Editing a minibinder against a Virgibacillus SCP2 domain

The target is an SCP2 domain-containing protein from Virgibacillus, possibly shown here as just one domain. Its site combines a hydrophobic helical surface with a neighbouring strand, and charged side chains lie around both.

Target sequence: MLEAGRILQQMNEAINEKSSIIKDMDAVYQFNFKNSDSATYQLVIREENSFVIEGIAEKADCTLHMKTEHFTYLATGKLSGTKAFLSGKLKVEGDMRLAIRLQDLISLYNKQ

Starting binder, a helical design of 63 residues: MSELERRLEAALDRSPEARRNLREQLGIMGRYRPPAEAREIFAERLREIVETVEEMVAEEEAQ

Predicted complex (target, then binder):
């Protein structure tokens, strides 16, 4: 499991501890991480629960492309999602409003 | 043209890289939703986008 995958699992744990933030939310996020091995993860959100899946299990509503290094910076608050997007470090395909909402979920993790 | 739009254009004039990245991402977004919706999303976050581009320009010029 890549370091980015471990961080995503930790984010998922934080989300489930404060699951009100995902109330009434159904979404499938896909993370395509670029590194030597190129790994794919999905964060699946279903009615106040979230799950991390390695690989592709469902059709993604929002797909995010970035290097593992940049995801680490996003997850630790060292790089904002807007800046990552505008600098080309983050590419977003699909539902952009879900990508914007993801910033709220990352913010929850950063506060821990 | 609004004040924020003038600021954005001025900042993008100083950073061809930021302008290229913004155009690429807007093109990607346009493939997945109607242009009117893309403009609404952009407009809702315009201040944050402008401030972020200005920060990027300042960082580039400090290098």

On the target, one helix presents Thr82, Lys83, Phe85, Leu86 and Ser87. The strand runs through Lys91, Val92 and Glu93, and a loop at Gly94 and Asp95 leads to Met96, Arg97 and Ile100. The binder meets the site mainly with its second and third helices. Below, residues numbered up to 63 are the binder's, and higher numbers are the target's.

All structures and outcomes here come from computational predictions assessed at the interface, and none is measured. Each mutant is compared with the reference, the best design so far.

The first mutant has serine in place of Arg23 and glutamine in place of Arg45, and should bind far more tightly than the starting design, by prediction. Position 23, on the second helix, makes no steady contact in either form. Gln45, on the third, rests against Ile100 as the arginine did. Elsewhere, Leu22 gains contact with Phe85, and Gln25 hydrogen-bonds to the backbone of Val92. Shedding positive charge may suit a site bearing lysines and an arginine, though neither edit is tested alone. Both carry forward into the new reference.

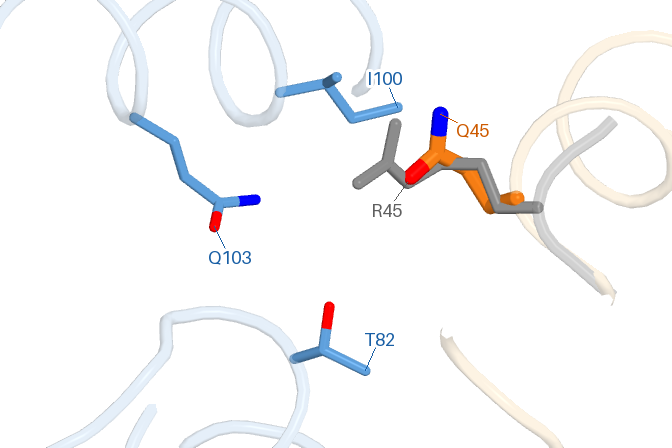
Glutamine in place of Arg45 near target Thr82, Ile100 and Gln103, with the old side chain gray, the new one orange and target residues blue. Throughout, dashed lines are the polar contacts of just the one model drawn; the text goes by what most predictions agree on, which may be fewer bonds.

Under methionine in place of Ile49, predicted affinity goes down. The isoleucine, on the third helix, sits against Phe85, whereas methionine only grazes Thr82 and Leu86. Both are hydrophobic, so the difference is probably shape: a compact, branched side chain seems to fit better than a long, flexible one.

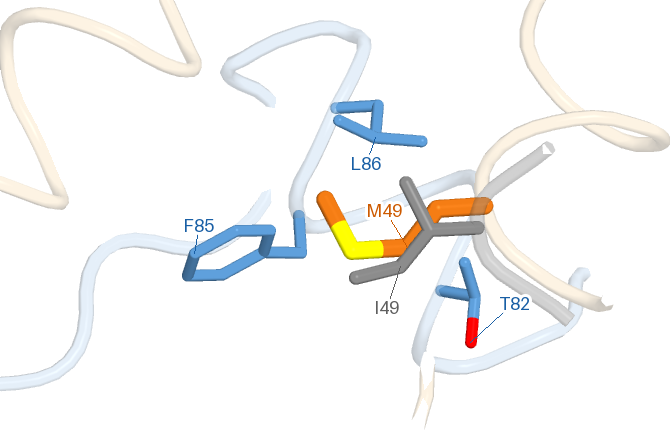
Methionine in place of Ile49, with target Thr82, Phe85 and Leu86.

As for methionine in place of Gln25 plus arginine in place of Met56, the binder is predicted to bind far more loosely. No reliable pose emerges, so only the old contacts offer clues. Methionine cannot reproduce the hydrogen bond from Gln25 to Val92, and arginine would bring positive charge to where Met56 covers Lys83, Leu86 and Ser87.

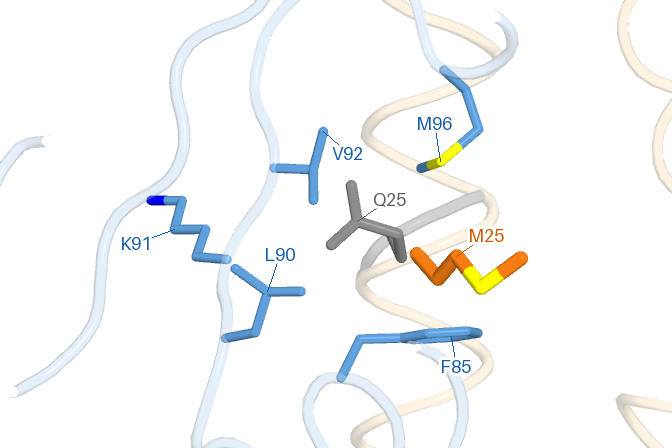
Methionine in place of Gln25, overlaid on the reference pose near target Phe85, Val92 and Met96.

With arginine in place of Tyr32 and glutamate in place of Arg47, the modelled association seems to deteriorate. Tyr32, late in the second helix, lies against Glu93 and Gly94, which arginine merely brushes despite the chance to pair with a glutamate. A flat ring may cover this stretch better. Position 47 has no steady contact before or after.

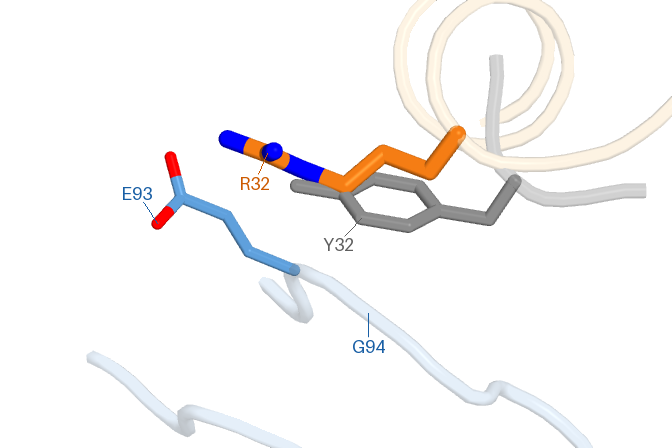
Arginine in place of Tyr32, with target Glu93 and Gly94.

For the mutant with histidine in place of Tyr32 and aspartate in place of Glu44, predicted affinity falls. Asp44 keeps the salt bridge to Arg97, but the smaller ring at 32 leaves Gly94 and scarcely reaches Glu93. Gln25 also loses its hydrogen bond to Val92, suggesting a looser fit along the strand.

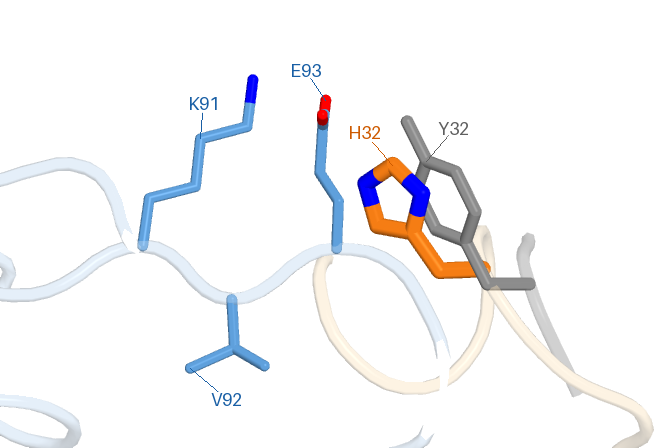
Histidine in place of Tyr32 near target Lys91, Val92 and Glu93, with the old binder overlaid on the new pose.

With proline in place of Tyr32 and valine in place of Thr52, the modelled binder holds the target far less firmly. Val52 preserves the threonine's contacts with Thr82, Lys83 and Leu86. Pro32 makes no steady contact, and neighbouring Arg33 loses its salt bridge to Asp95. Proline, which tends to disrupt helices, is the likelier culprit, though valine may contribute.

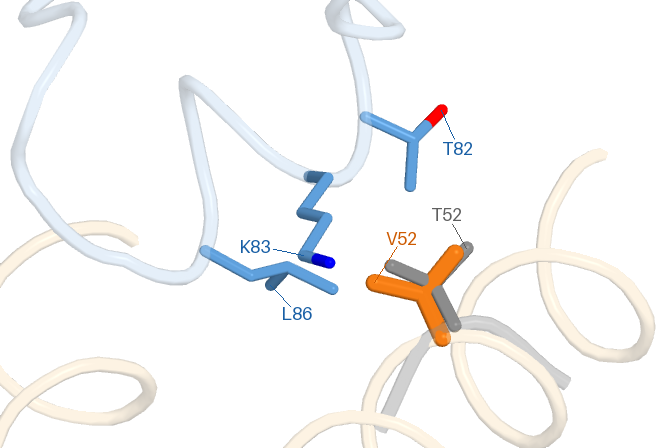
Valine in place of Thr52, with target Thr82, Lys83 and Leu86.

The mutant with histidine in place of both Ser15 and Asn21 is expected to bind more tightly than the reference. Position 15, in a loop, has no steady contact either way. On the second helix, Asn21 touches Leu86 and hydrogen-bonds to its backbone; His21 gives up that bond but spreads over Leu86, Ser87 and Gly88. The broader coverage plausibly helps, although the edits cannot be separated. Both join the reference.

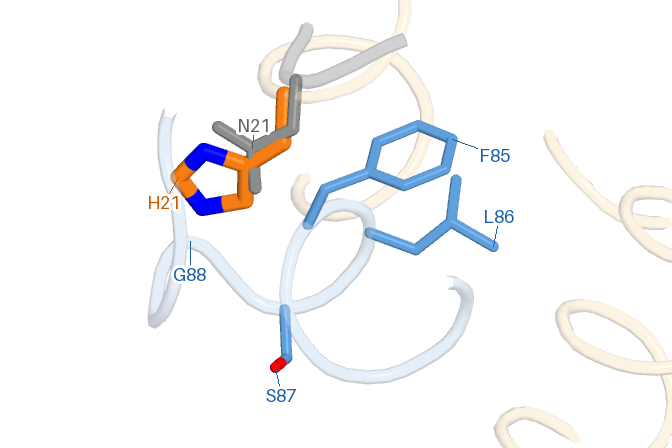
Histidine in place of Asn21, with target Leu86, Ser87 and Gly88.

Under glutamine in place of Glu48 and valine in place of Ile49, computed affinity goes down. Gln48 still touches and hydrogen-bonds to Thr82. Ile49 now reaches both Phe85 and Leu86 in the reference, but valine, one carbon smaller, keeps only Leu86. Losing the aromatic partner may explain the drop, though the lost charge at 48 could also matter.

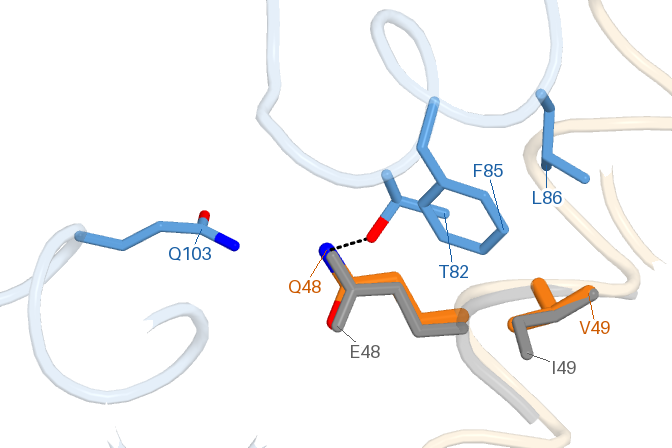
Valine in place of Ile49 and glutamine in place of Glu48, with target Thr82, Phe85 and Leu86.

Given leucine in place of Arg31 and phenylalanine in place of Met56, the binder is predicted to bind much more loosely, and its placement becomes uncertain. Arg31 has no steady target contact to lose. Suspicion therefore falls on position 56, where a rigid ring may not follow the surface of Lys83, Leu86 and Ser87 as methionine does.

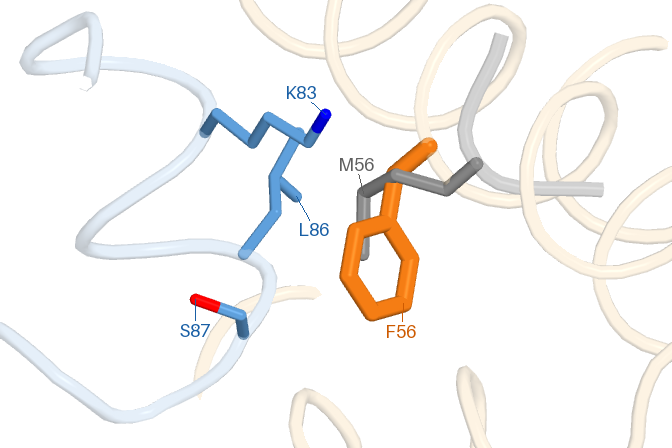
Phenylalanine in place of Met56, overlaid on the reference pose near target Lys83, Leu86 and Ser87.

With aspartate in place of Glu17 and methionine in place of Ile41, the computed association seems to deteriorate sharply. Either acid at 17 only skims Leu86. Ile41, on the third helix, leans on Arg97, while methionine finds no steady partner. Leu22, Gln25 and Ile28 also lose contacts, so the effect appears to spread to the second helix.

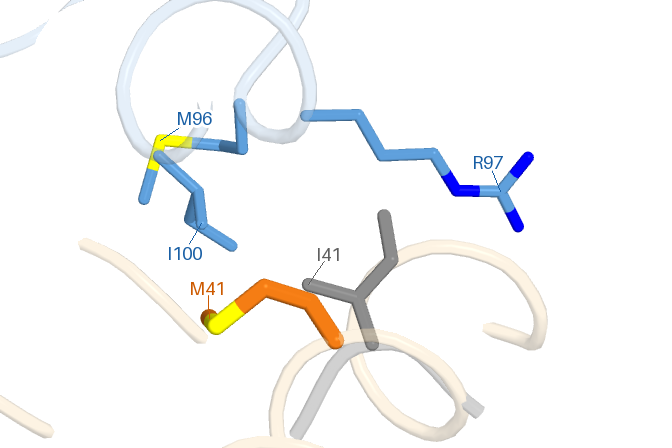
Methionine in place of Ile41, with target Met96, Arg97 and Ile100.

For valine in place of Leu22 together with glutamine in place of Glu55, predicted affinity falls steeply, leaving no trustworthy pose. Leu22 sits on Phe85 and Leu86, whereas Glu55 hardly meets Lys83. Valine is shorter and less suited to helices, so it may fail to fill this hydrophobic spot.

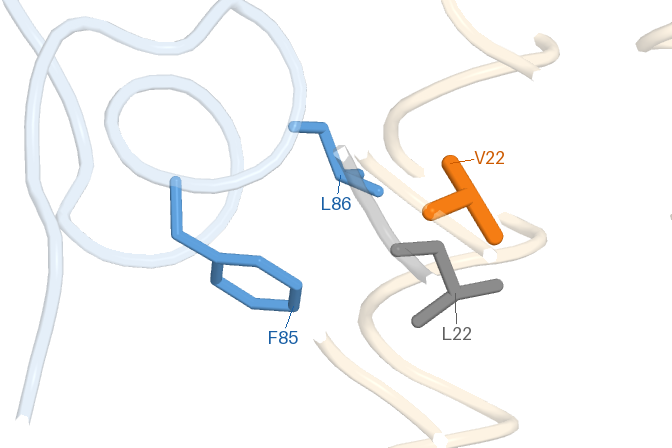
Valine in place of Leu22, overlaid on the reference pose near target Phe85 and Leu86.

With aspartate in place of Met29 and proline in place of Tyr32, the binder is expected to hold the target less firmly. Met29 loses its contact with Met96, a poor partner for a short, charged side chain, and proline again abandons Glu93 and Gly94. Contacts further back along the second helix disappear too.

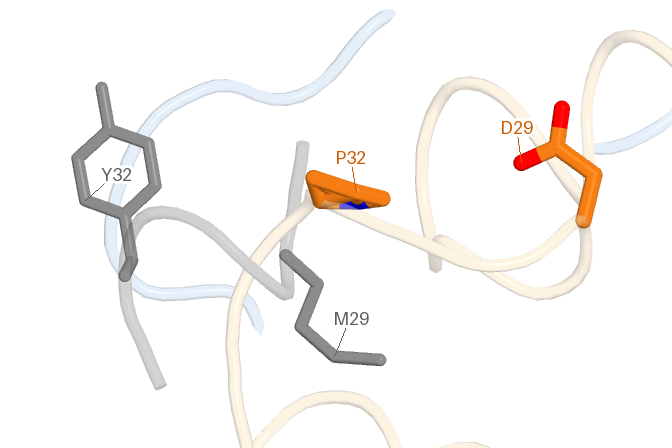
Proline in place of Tyr32 and aspartate in place of Met29, with the old binder overlaid on the new pose and no target residue close enough to draw.

The mutant with tryptophan in place of Gln25 and leucine in place of Met56 should bind far less tightly, according to a prediction that cannot place it reliably. Gln25 nestles among Phe85, Val92 and Met96, where tryptophan could be too bulky to fit or keep the backbone hydrogen bond. Leucine may lack methionine's reach. Either edit could be responsible.

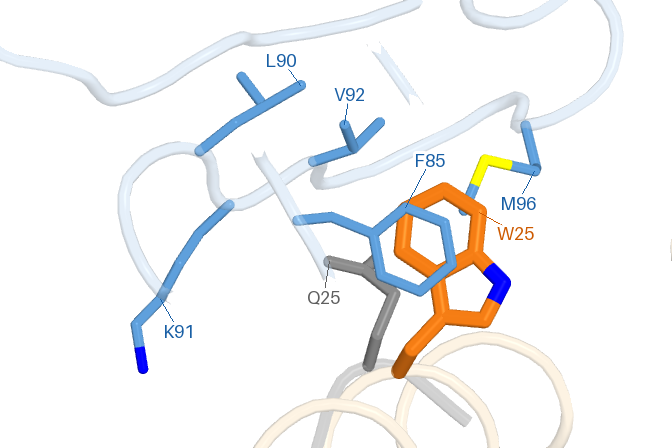
Tryptophan in place of Gln25, overlaid on the reference pose near target Phe85, Val92 and Met96.

Under threonine in place of Ile49 and arginine in place of Glu59, predicted affinity goes down sharply, with no dependable pose. Threonine would offer Phe85 and Leu86 a smaller, partly polar partner. Glu59 forms a salt bridge with Lys83, and arginine would presumably turn that attraction into repulsion.

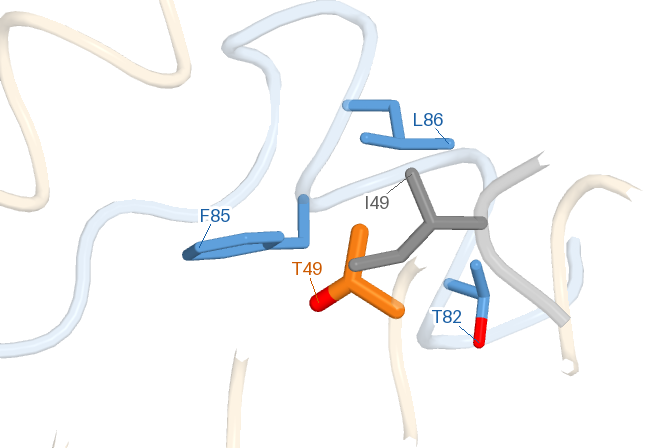
Threonine in place of Ile49, with target Thr82, Phe85 and Leu86.

As for histidine in place of Arg33, this mutant is predicted to bind more tightly. From the loop between the second and third helices, arginine forms a salt bridge with Asp95. Histidine instead lies against Asp95 and Met96 and hydrogen-bonds to the Met96 backbone. This close fit seems worth more than the ion pair, which water can readily weaken. As the only edit, His33 earns the credit and enters the reference.

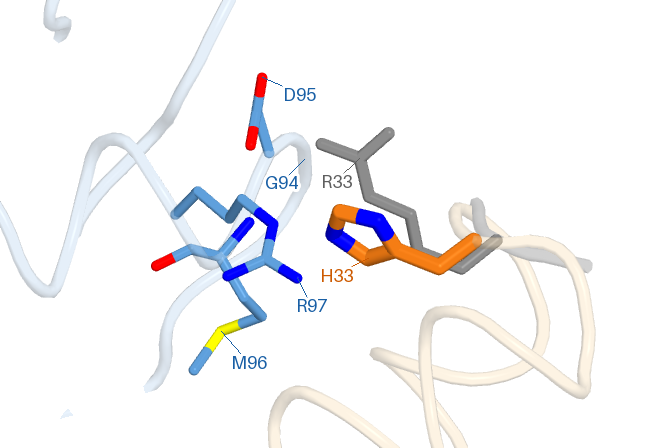
Histidine in place of Arg33, with target Asp95, Met96 and Arg97.

With asparagine in place of Met56, the modelled association seems to deteriorate drastically, and no convincing pose remains. A short, polar amide probably cannot replace methionine's cover over Lys83, Leu86 and Ser87. This edit isolates position 56, strengthening the suspicion that losing Met56 also hurt the arginine, phenylalanine and leucine mutants.

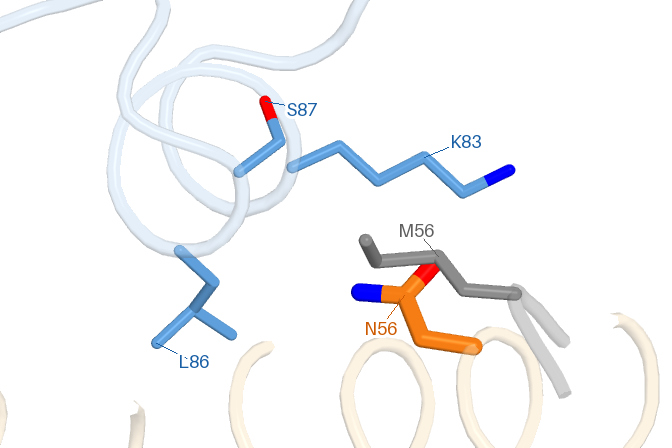
Asparagine in place of Met56, with target Lys83, Leu86 and Ser87.

For the mutant with aspartate in place of both Glu24 and Met29, computed affinity falls a long way. Position 24 loses only a glancing contact with Lys91, while position 29 again loses Met96. Gln25 shifts toward Leu90 and Lys91, and Leu26 takes over from Leu22 against Phe85, suggesting that the second helix has slipped.

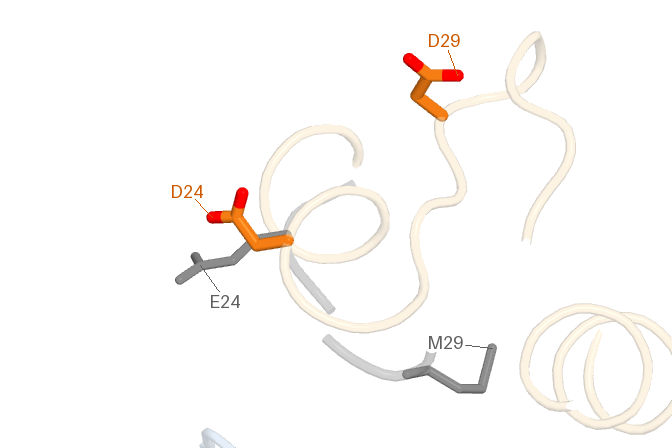
Aspartate in place of Met29 and Glu24, with the old binder overlaid on the new pose and no target residue close enough to draw.

With alanine in place of Glu55, the binder is predicted to hold the target about as firmly as before. The glutamate's faint contact with Lys83 disappears and appears dispensable, which points back to Leu22 as the likelier problem in the mutant changing both positions. The edit is not carried forward.

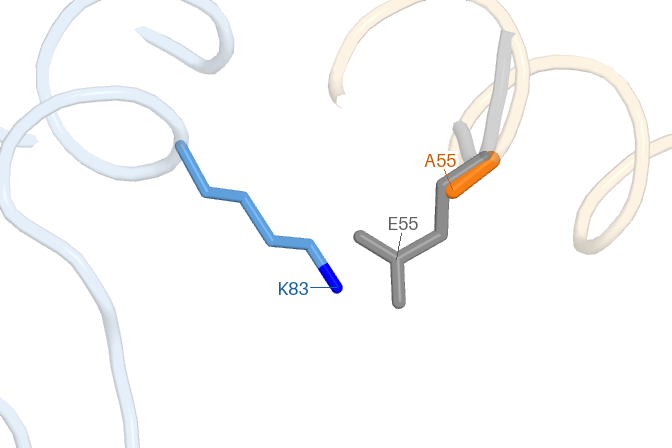
Alanine in place of Glu55, with target Lys83.

The best design overall carries His15, His21, Ser23, His33 and Gln45. It has a confidently modelled interface and is predicted to bind far better than the start.

Final sequence: MSELERRLEAALDRHPEARRHLSEQLGIMGRYHPPAEAREIFAEQLREIVETVEEMVAEEEAQ

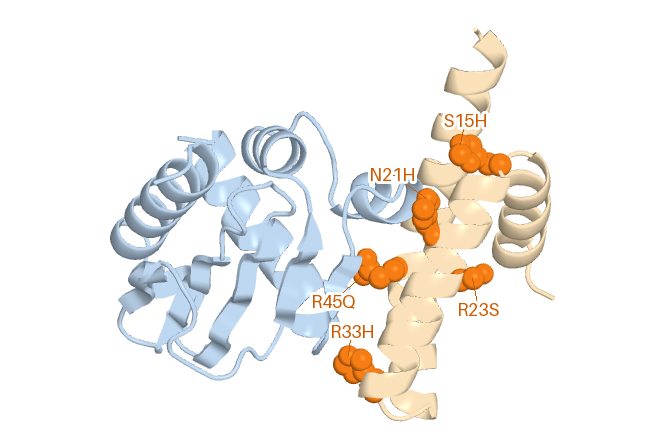
The whole final complex, with the target pale blue, the binder pale orange and side chains that differ from the start as orange spheres.

The predictions favor a binder that covers the target's Phe85 and Leu86 with well-fitted hydrophobic side chains: leucine at 22, isoleucine at 49 and, beside Leu86, methionine at 56. The evidence is most direct for 49 and 56, where single edits lower predicted affinity. Along the strand and loop, the favored arrangement has Gln25 and His33 hydrogen-bonding to the target's backbone, Met29 against Met96, and a large ring at 32. His21 and Gln45 belong to improved designs, though each arrived with a second edit.

Around this core, the favored design presents acids to the target's positive charges, with Glu37, Glu40 and Glu44 at Arg97 and Glu59 at Lys83, while Ile41 rests on Arg97 and Glu48 hydrogen-bonds to Thr82. Position 55 tolerates alanine. The predictions argue against replacing Met56 or Ile49 and, less directly, against shortening Leu22, hydrophobic replacements for Gln25, aspartate at 29, proline at 32 and positive charge facing Lys83.